# Interface edits in a minibinder against D,D-heptose 1,7-bisphosphate phosphatase

The binder covered a long surface loop of Gluconobacter D,D-heptose 1,7-bisphosphate phosphatase and parts of the neighbouring helices. This patch combined prolines, a methionine and accessible backbone with charged side chains. All structures and binding outcomes here were computed, not measured.

Target sequence: MADDEIQALDLSGSLLRPAVFLDRDGVINRDHGWVGTRERFEWESNVRETIARIADRGYHIFIVTNQSGIARGFYSERDLEHLMDWVIDSIREYGGNVDDWRYCPIHPEAVIEKYRGTSMDRKPGPGMLLDLLQRWELCPSCCLMFGDQPSDMAAARAAGVEGVTVGPVSLAELIASREGF

Starting binder, 68 residues: MTEEEKKELFEKIAEDYGKEFAEMFVEDLEKALKDSSSEEEKNKGLANLKNQFPGMELPFKVVQDEKN

Backbone model:
């Protein structure tokens, strides 16, 4: 394996960083529904500064998001990728980072046939978390998931990751008050 | 799916991944199968189920077509 990140994490005496998984809608951005473009995207208060604090503590940071707006035809996967490039760049401008991200475009009632179905990736399923845990060789019990919906808590539980509910207590408040940040 | 097949699938998934996911997954699968416009679409959905749970013995015949 020639991946420098993997070798660094596997070295004897090297510190393996835990990870934080973040839901997007309702945690990073206001949940205005079907947020697939910049026009509909509004940052949650102080979230970029908060992500910077999480990164400063040495955590890997991932975003995991159900995006059924794709299944409904409201925006494309390409639209979402363009939006997320901008989102991640803006997070980095504040001193934070996002190491990787996953989205699920699958929904049982999708109007677009290729997105119609069921998937382990669709929260409360753990698929997005499990994929990232495996790819980044992370211990689930060392990780946290922040989300605003019961499906986020269920996805975390199914992946062996501790879930922390966002709302009405903001991500910023949760991170400021939680030991280890 | 029959009620017995749904119950067995639910229990298998719930054992590994919890009741919340199992409930959503079984409901989503049933909706997707009901809304399928062709046998090809139904077989694709069932094949996807096998791909997500490759080691799981499914409680129903996923394939009536030998090509799957």
């Amino acid at each position: 394996m020639a991946d420098d990140e993997i070798q660094a994490l596997d070295l004897s005496g090297s510190l393996l960083r835990p990870a934080v998984f973040l839901d997007r809608d309702g945690v990073i951005n206001r949940d205005h529904g079907w947020v697939g473009t910049r026009e509909r995207f509004e940052w949650e208060s102080n979230v970029r500064e908060t992500i910077a604090r999480i990164a400063d503590r040495g955590y890997h940071i991932f975003i995991v998001t159900n995006q059924s707006g794709i299944a409904r035809g409201f925006y494309s996967e390409r639209d979402l990728e363009h939006l997320m490039d901008w989102v991640i760049d803006s997070i980095r401008e504040y001193g934070g980072n996002v190491d990787d991200w996953r989205y699920c475009p699958i929904h049982p009632e999708a109007v677009i046939e290729k997105y119609r179905g069921t998937s382990m990736d669709r929260k409360p399923g753990p698929g997005m978390l499990l994929d990232l845990l495996q790819r980044w060789e992370l211990c689930p019990s060392c990780c946290l998931m922040f989300g605003d919906q019961p499906s986020d808590m269920a996805a975390a539980r199914a992946a062996g990751v501790e879930g922390v509910t966002v709302g009405p207590v903001s991500l910023a408040e949760l991170i400021a008050s939680r030991e280890g940040f | 799916m029959t009620e017995e097949e749904k119950k067995e699938l639910f229990e298998k998934i719930a054992e590994d991944y919890g009741k919340e996911f199992a409930e959503m997954f079984v409901e989503d699968l049933e909706k997707a199968l009901k809304d399928s416009s062709s046998e090809e679409e139904k077989n694709k959905g069932l094949a996807n189920l096998k791909n997500q749970f490759p080691g799981m013995e499914l409680p129903f015949k996923v394939v009536q077509d030998e090509k799957n």

Each step edited the parent sequence, meaning the best design up to that point, and was compared with it.

## Step 1: A32W+F53I

Binder A32, in helix 2, lay against target G117, and loop residue F53 against target M120. If tested, A32W+F53I was expected to come out behind the parent sequence. The variant could not be placed reliably. Tryptophan may have crowded the target backbone, although neither edit was isolated.

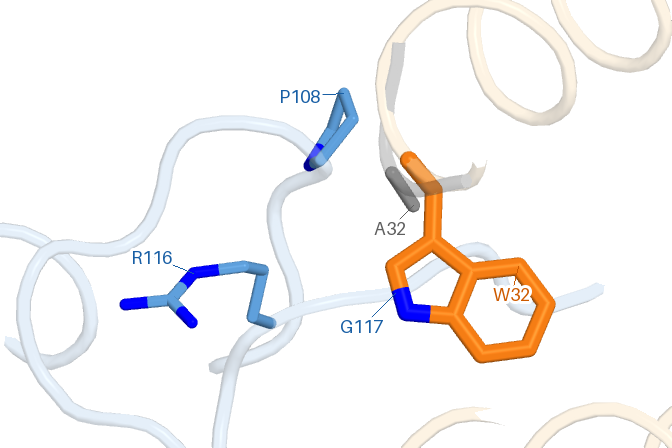
A32W near target P108, R116 and G117, with the old side chain gray, the new one orange and target residues blue. The close-ups each come from a single predicted structure, whose polar contacts are dashed; the discussion ignores those that don't recur across predictions.

## Step 2: K19E+S36A+L49I

Binder K19 (helix 2), S36 (loop) and L49 (helix 3) had no consistent contact with the target. For this variant, predicted binding strength grew, and it became the parent sequence. A36 grazed target R116 and I49 grazed target T118, while binder D28 lost contact with T118. These marginal changes did not explain the gain.

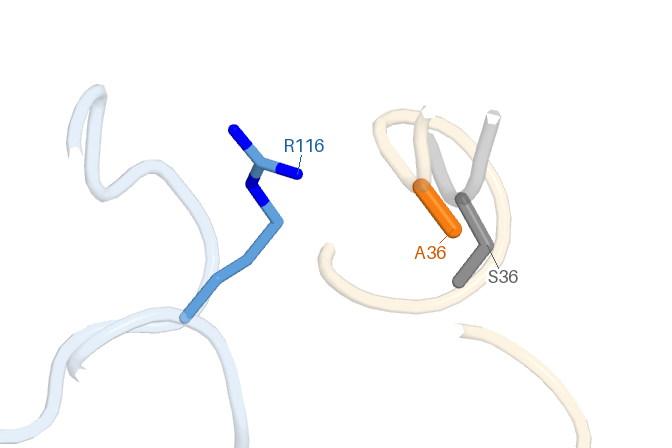
S36A beside target R116.

## Step 3: L29T+E41Y

Binder L29, in helix 2, rested on target T118. E41, in helix 3, formed a salt bridge with target R116 while lying against the like-charged E113. The variant was predicted to be affinity-lowering. T29 only brushed T118 and Y41 found no lasting partner. Those losses probably outweighed the contacts that binder D28 and N48 gained with T118.

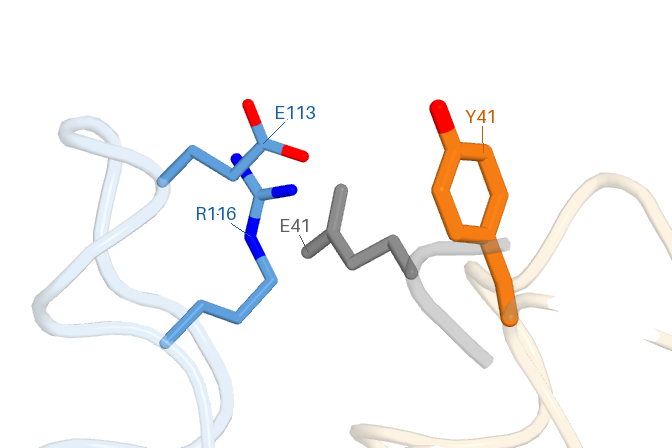
E41Y with target E113 and R116.

## Step 4: Q52L

Binder Q52, in helix 3, hydrogen-bonded to the backbone of target T118 and M120 and lay against S119 and M120. The predicted effect of Q52L was weaker binding. Leucine only skimmed T118 and M120, and binder F25 lost contact with S119. A hydrocarbon side chain cannot replace an amide's hydrogen bonds, which probably accounted for the decline.

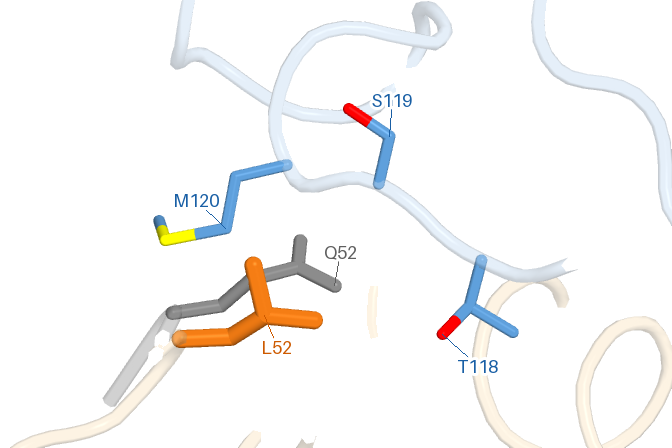
Q52L with target T118, S119 and M120.

## Step 5: Q52K

The same glutamine, bonded to the target loop's backbone, became lysine. In the model, Q52K looked like a far worse binder than the parent sequence. No dependable binding position emerged. Lysine can donate hydrogen bonds but cannot accept them, and its charge may have been costly to bury against the loop.

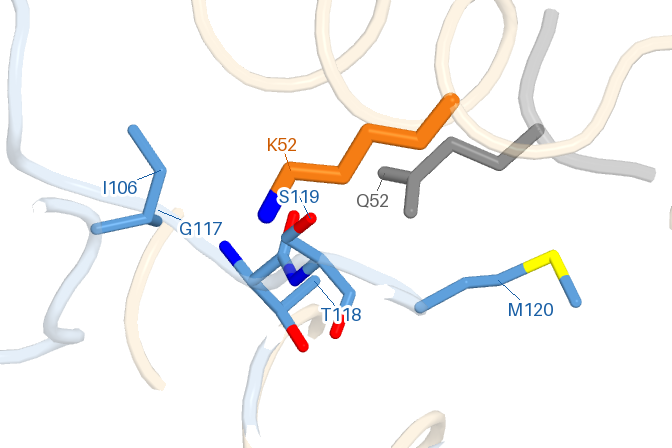
Q52K overlaid on the parent's pose, near target T118, S119 and M120.

## Step 6: Y17F+M24A+L29D

Binder Y17, in helix 1, touched target M120 and P126. In helix 2, M24 touched target R122 and P124, and L29 touched T118. The variant was expected to finish far behind the parent sequence. Its placement was uncertain. Lost nonpolar surface or a new charge beside T118 could each have contributed.

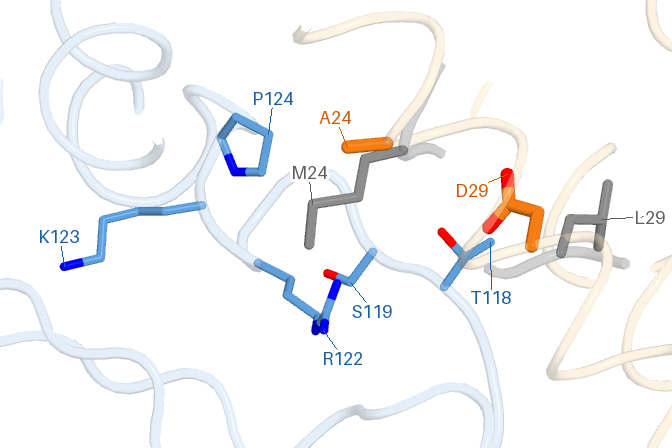
M24A+L29D overlaid on the parent's pose, near target T118, R122 and P124.

## Step 7: M24Q

Binder M24, lying against target R122 and P124, was changed alone to glutamine. Predicted binding strength increased, and the edit was carried forward. Q24 kept P124 but gave up R122, and binder F25 lost target S119. No added contact explained the gain, though a polar side chain may have better suited a site bordering a charged residue.

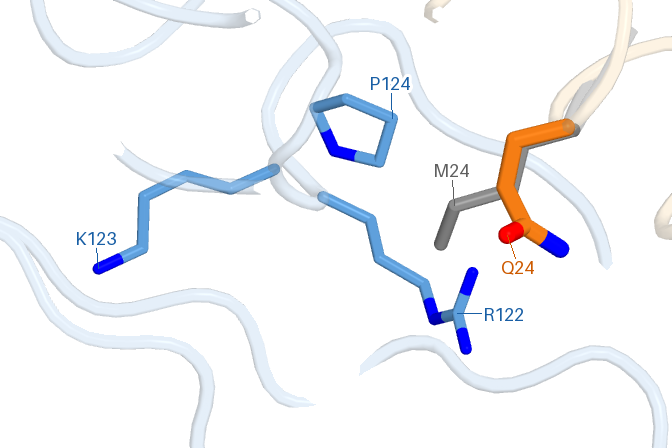
M24Q with target R122, K123 and P124.

## Step 8: E20I+A32E

In helix 2, binder E20 touched target A154 and paired with R157, while A32 sat against target P108 and G117. The computation marked E20I+A32E as strongly affinity-lowering. It gave no trustworthy arrangement of the complex. Isoleucine could not keep the salt bridge, and glutamate may have been too large for alanine's place.

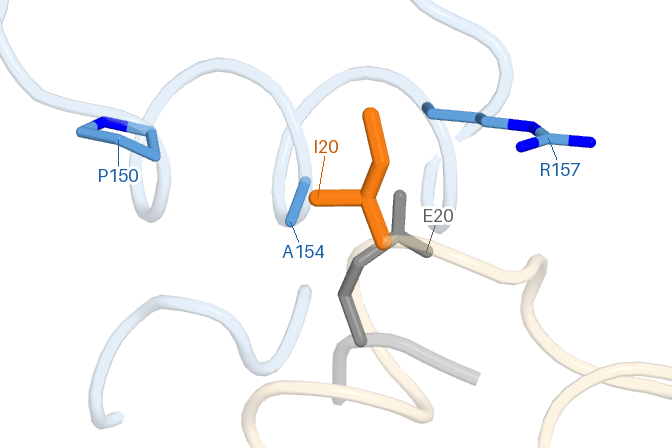
E20I with target P150, A154 and R157.

## Step 9: E20Y+F25D+F53W

Binder E20 bridged to target R157, F25 in helix 2 rested on target T118, and F53 rested on M120. The expected effect was much weaker binding. The variant had no well-defined position. Removing a charge pair and putting a carboxylate in an aromatic packing site were plausible causes, inseparable here from the larger ring at 53.

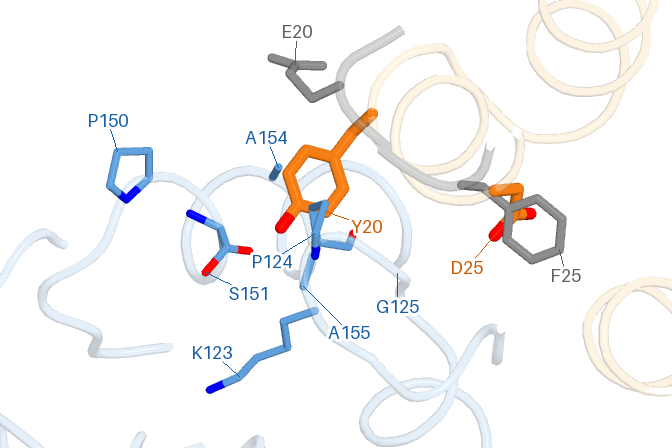
E20Y+F25D overlaid on the parent's pose, with target residues including P124, P150 and A154.

## Step 10: F25I+D28H+D35N

Along binder helix 2, F25 touched target T118, D28 touched P108 and paired with R122, and D35 made a backbone hydrogen bond with R116. The modelled variant looked far worse than the parent sequence. Its contacts could not be assigned reliably. A mostly neutral histidine would be a poor partner for R122, but the other edits may also have mattered.

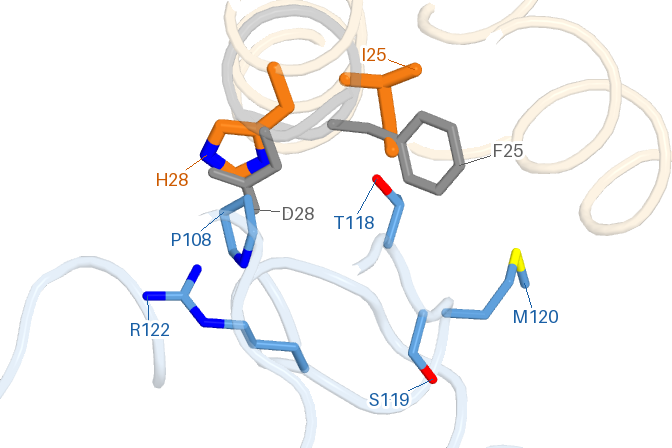
F25I+D28H near target P108, T118 and R122.

## Step 11: D16K+Q24S

Binder D16, in helix 1, had no regular target partner, and Q24 lay against target P124. Computed binding strength rose, making this variant the parent sequence. K16 stayed free of steady contact, S24 still reached P124, and binder Q52 gained a hydrogen bond to target T118. A small polar residue seemed sufficient at 24, although either edit could have produced the gain.

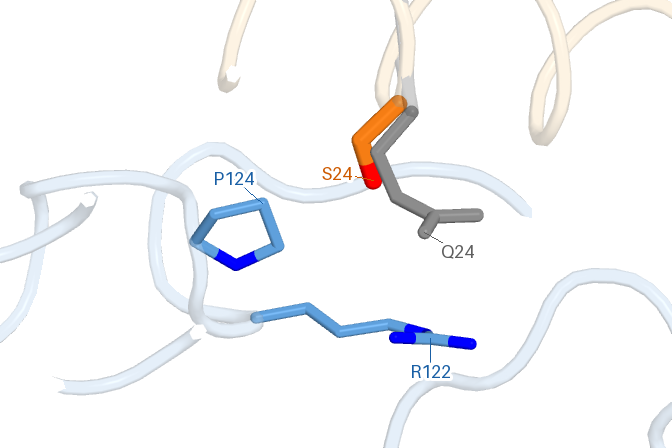
Q24S with target R122 and P124.

## Step 12: D28E+E41K+P59E

Binder D28 and E41 formed salt bridges with target R122 and R116, respectively, while loop residue P59 had no stable target contact. The variant was predicted to be sharply affinity-lowering. No convincing complex was obtained. The longer acid at 28 may have fitted poorly, and the charge reversal at 41 removed the partner of R116.

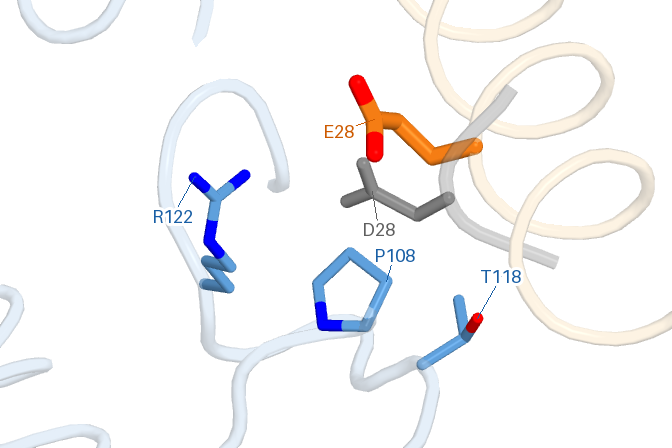
D28E with target P108, T118 and R122.

## Step 13: Y17W+E41L

Binder Y17 lay on target M120 and P126, and E41 touched target E113 and bridged to R116. The modelled effect was far weaker binding. W17 kept tyrosine's contacts and added target A158, and binder F25 regained S119. However, L41 only grazed E113, and binder Q52 lost a hydrogen bond to T118. The extra packing apparently did not offset the lost polar interactions.

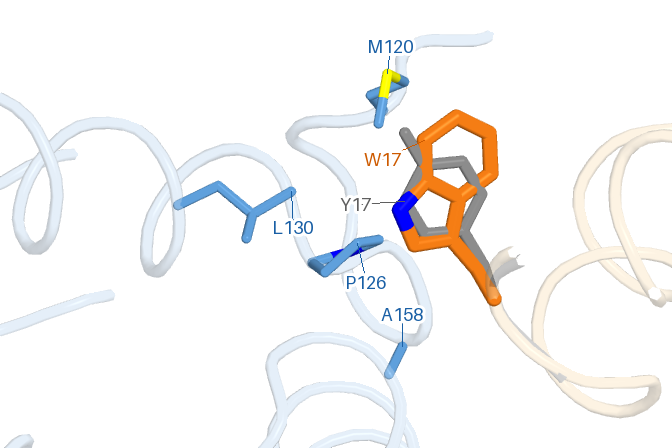
Y17W with target M120, P126, L130 and A158.

## Step 14: F21V+D28Y+F53M

Binder F21, in helix 2, spanned target M120, P124, G125 and P126. D28 paired with target R122, and F53 touched M120. In the prediction, this looked like a much poorer binder than the parent sequence. Its orientation remained unresolved. Valine was probably too short to cover the same patch, and tyrosine lacked aspartate's charge, but no edit was isolated.

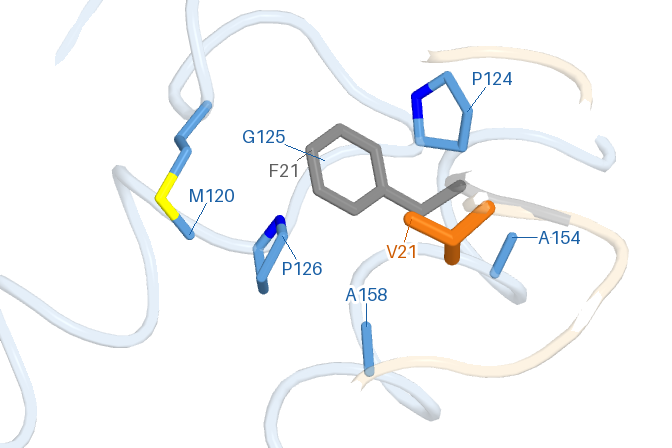
F21V overlaid on the parent's pose, near target M120, P124, G125 and P126.

## Step 15: F25T

Binder F25, resting on target T118, was changed alone to threonine. If tested, F25T was expected to fall far behind the parent sequence. T25 made no lasting target contact, binder L29 lost T118, and binder K31 and A32 lost target P108. New contacts from binder D28 and N48 to T118, and a salt bridge from K31 to target E109, did not compensate. The ring probably helped seat helix 2.

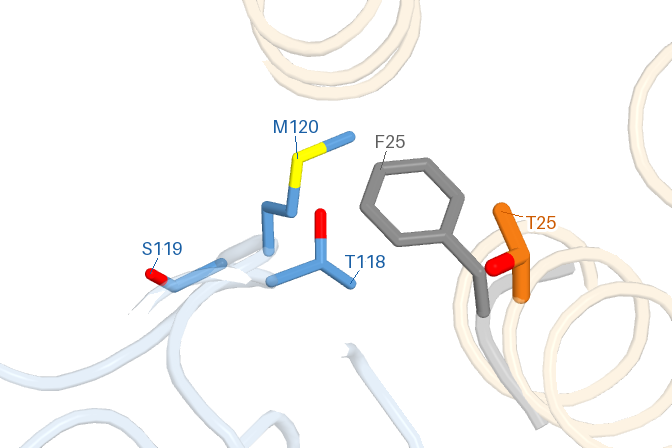
F25T with target T118, S119 and M120.

## Step 16: F25Q+E41I+F53W

Binder F25, E41 and F53 engaged target T118, E113 and R116, and M120, respectively. Predicted binding strength shrank greatly. Q25 only brushed T118 and S119, I41 and W53 had no steady partners, and binder L29 lost T118. A new salt bridge from binder K44 to target E113 was apparently too little to balance these losses.

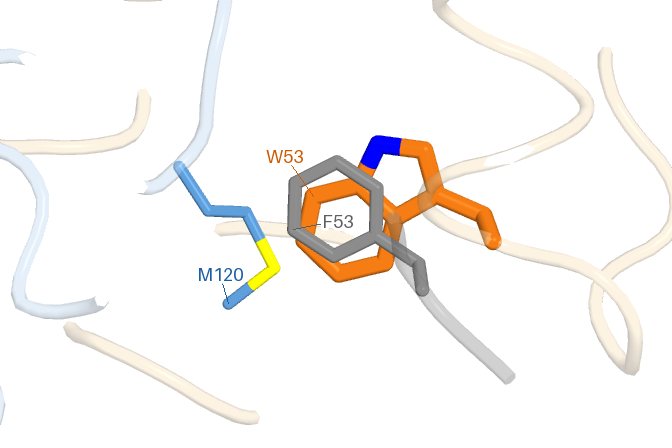
F53W beside target M120.

## Step 17: Q52Y+F53W

Binder Q52 hydrogen-bonded along the backbone of target T118, S119 and M120, and F53 touched M120. The variant was computed to be affinity-lowering. Both new rings preserved the packing, but Y52 hydrogen-bonded only to the T118 backbone. Reduced backbone bonding was a likely cause, consistent with Q52L, although F53W may have contributed.

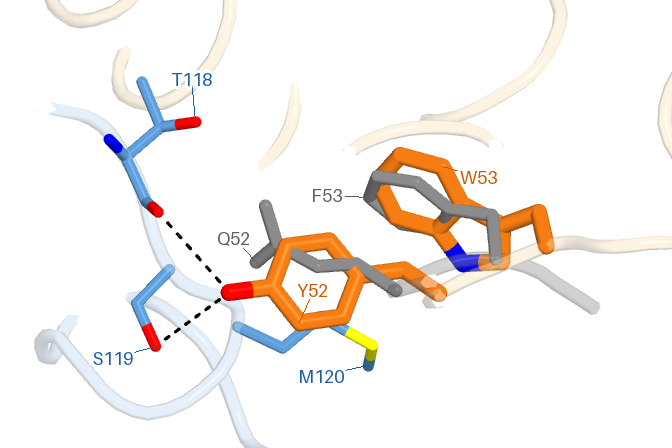
Q52Y+F53W with target T118, S119 and M120.

## Step 18: E41K

Binder E41, paired with target R116 but close to the acidic E113, had its charge reversed. The expected effect was weaker binding. K41 formed a salt bridge with E113 and lost R116. Arginine therefore seemed the more valuable partner, in keeping with the poorer predictions for every other variant that replaced E41.

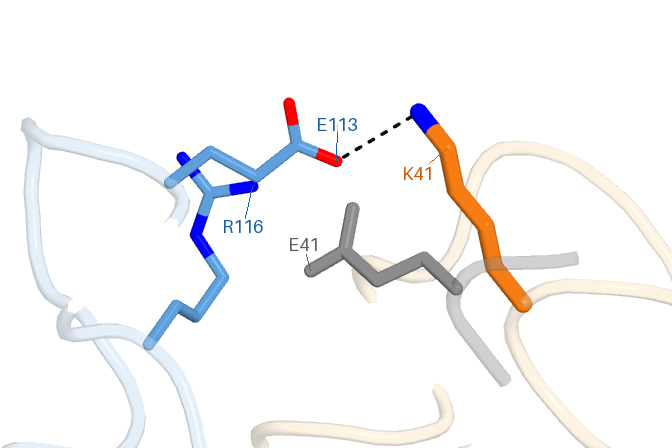
E41K with target E113 and R116.

## The resulting design

The best design came from step 11 and carried D16K+K19E+M24S+S36A+L49I relative to the start. It was predicted to bind far better than the starting binder, with a confidently modelled interface.

Final sequence: MTEEEKKELFEKIAEKYGEEFAESFVEDLEKALKDASSEEEKNKGLANIKNQFPGMELPFKVVQDEKN

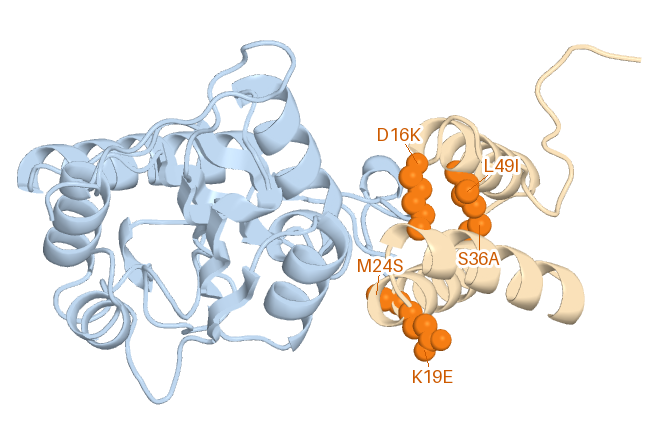
The final complex, with the target pale blue, the binder pale orange and side chains that differ from the start as orange spheres.

## What the target wanted from a binder

The predictions favored a binder that combined packing with hydrogen bonds along target T118 to M120. Single edits gave the clearest evidence: phenylalanine at binder 25 against T118, glutamine at 52 for the loop backbone, and glutamate at 41 for target R116. Position 24 favored glutamine over methionine and also accommodated serine.

Combined edits gave less certain support for keeping aromatic binder residues Y17, F21 and F53 around target M120, acidic E20 and D28 opposite target R157 and R122, nonpolar L29 on T118, and small A32 against G117. The predictions disfavored replacing the ring at 25, the amide at 52 or the acid at 41, even when new contacts formed in exchange.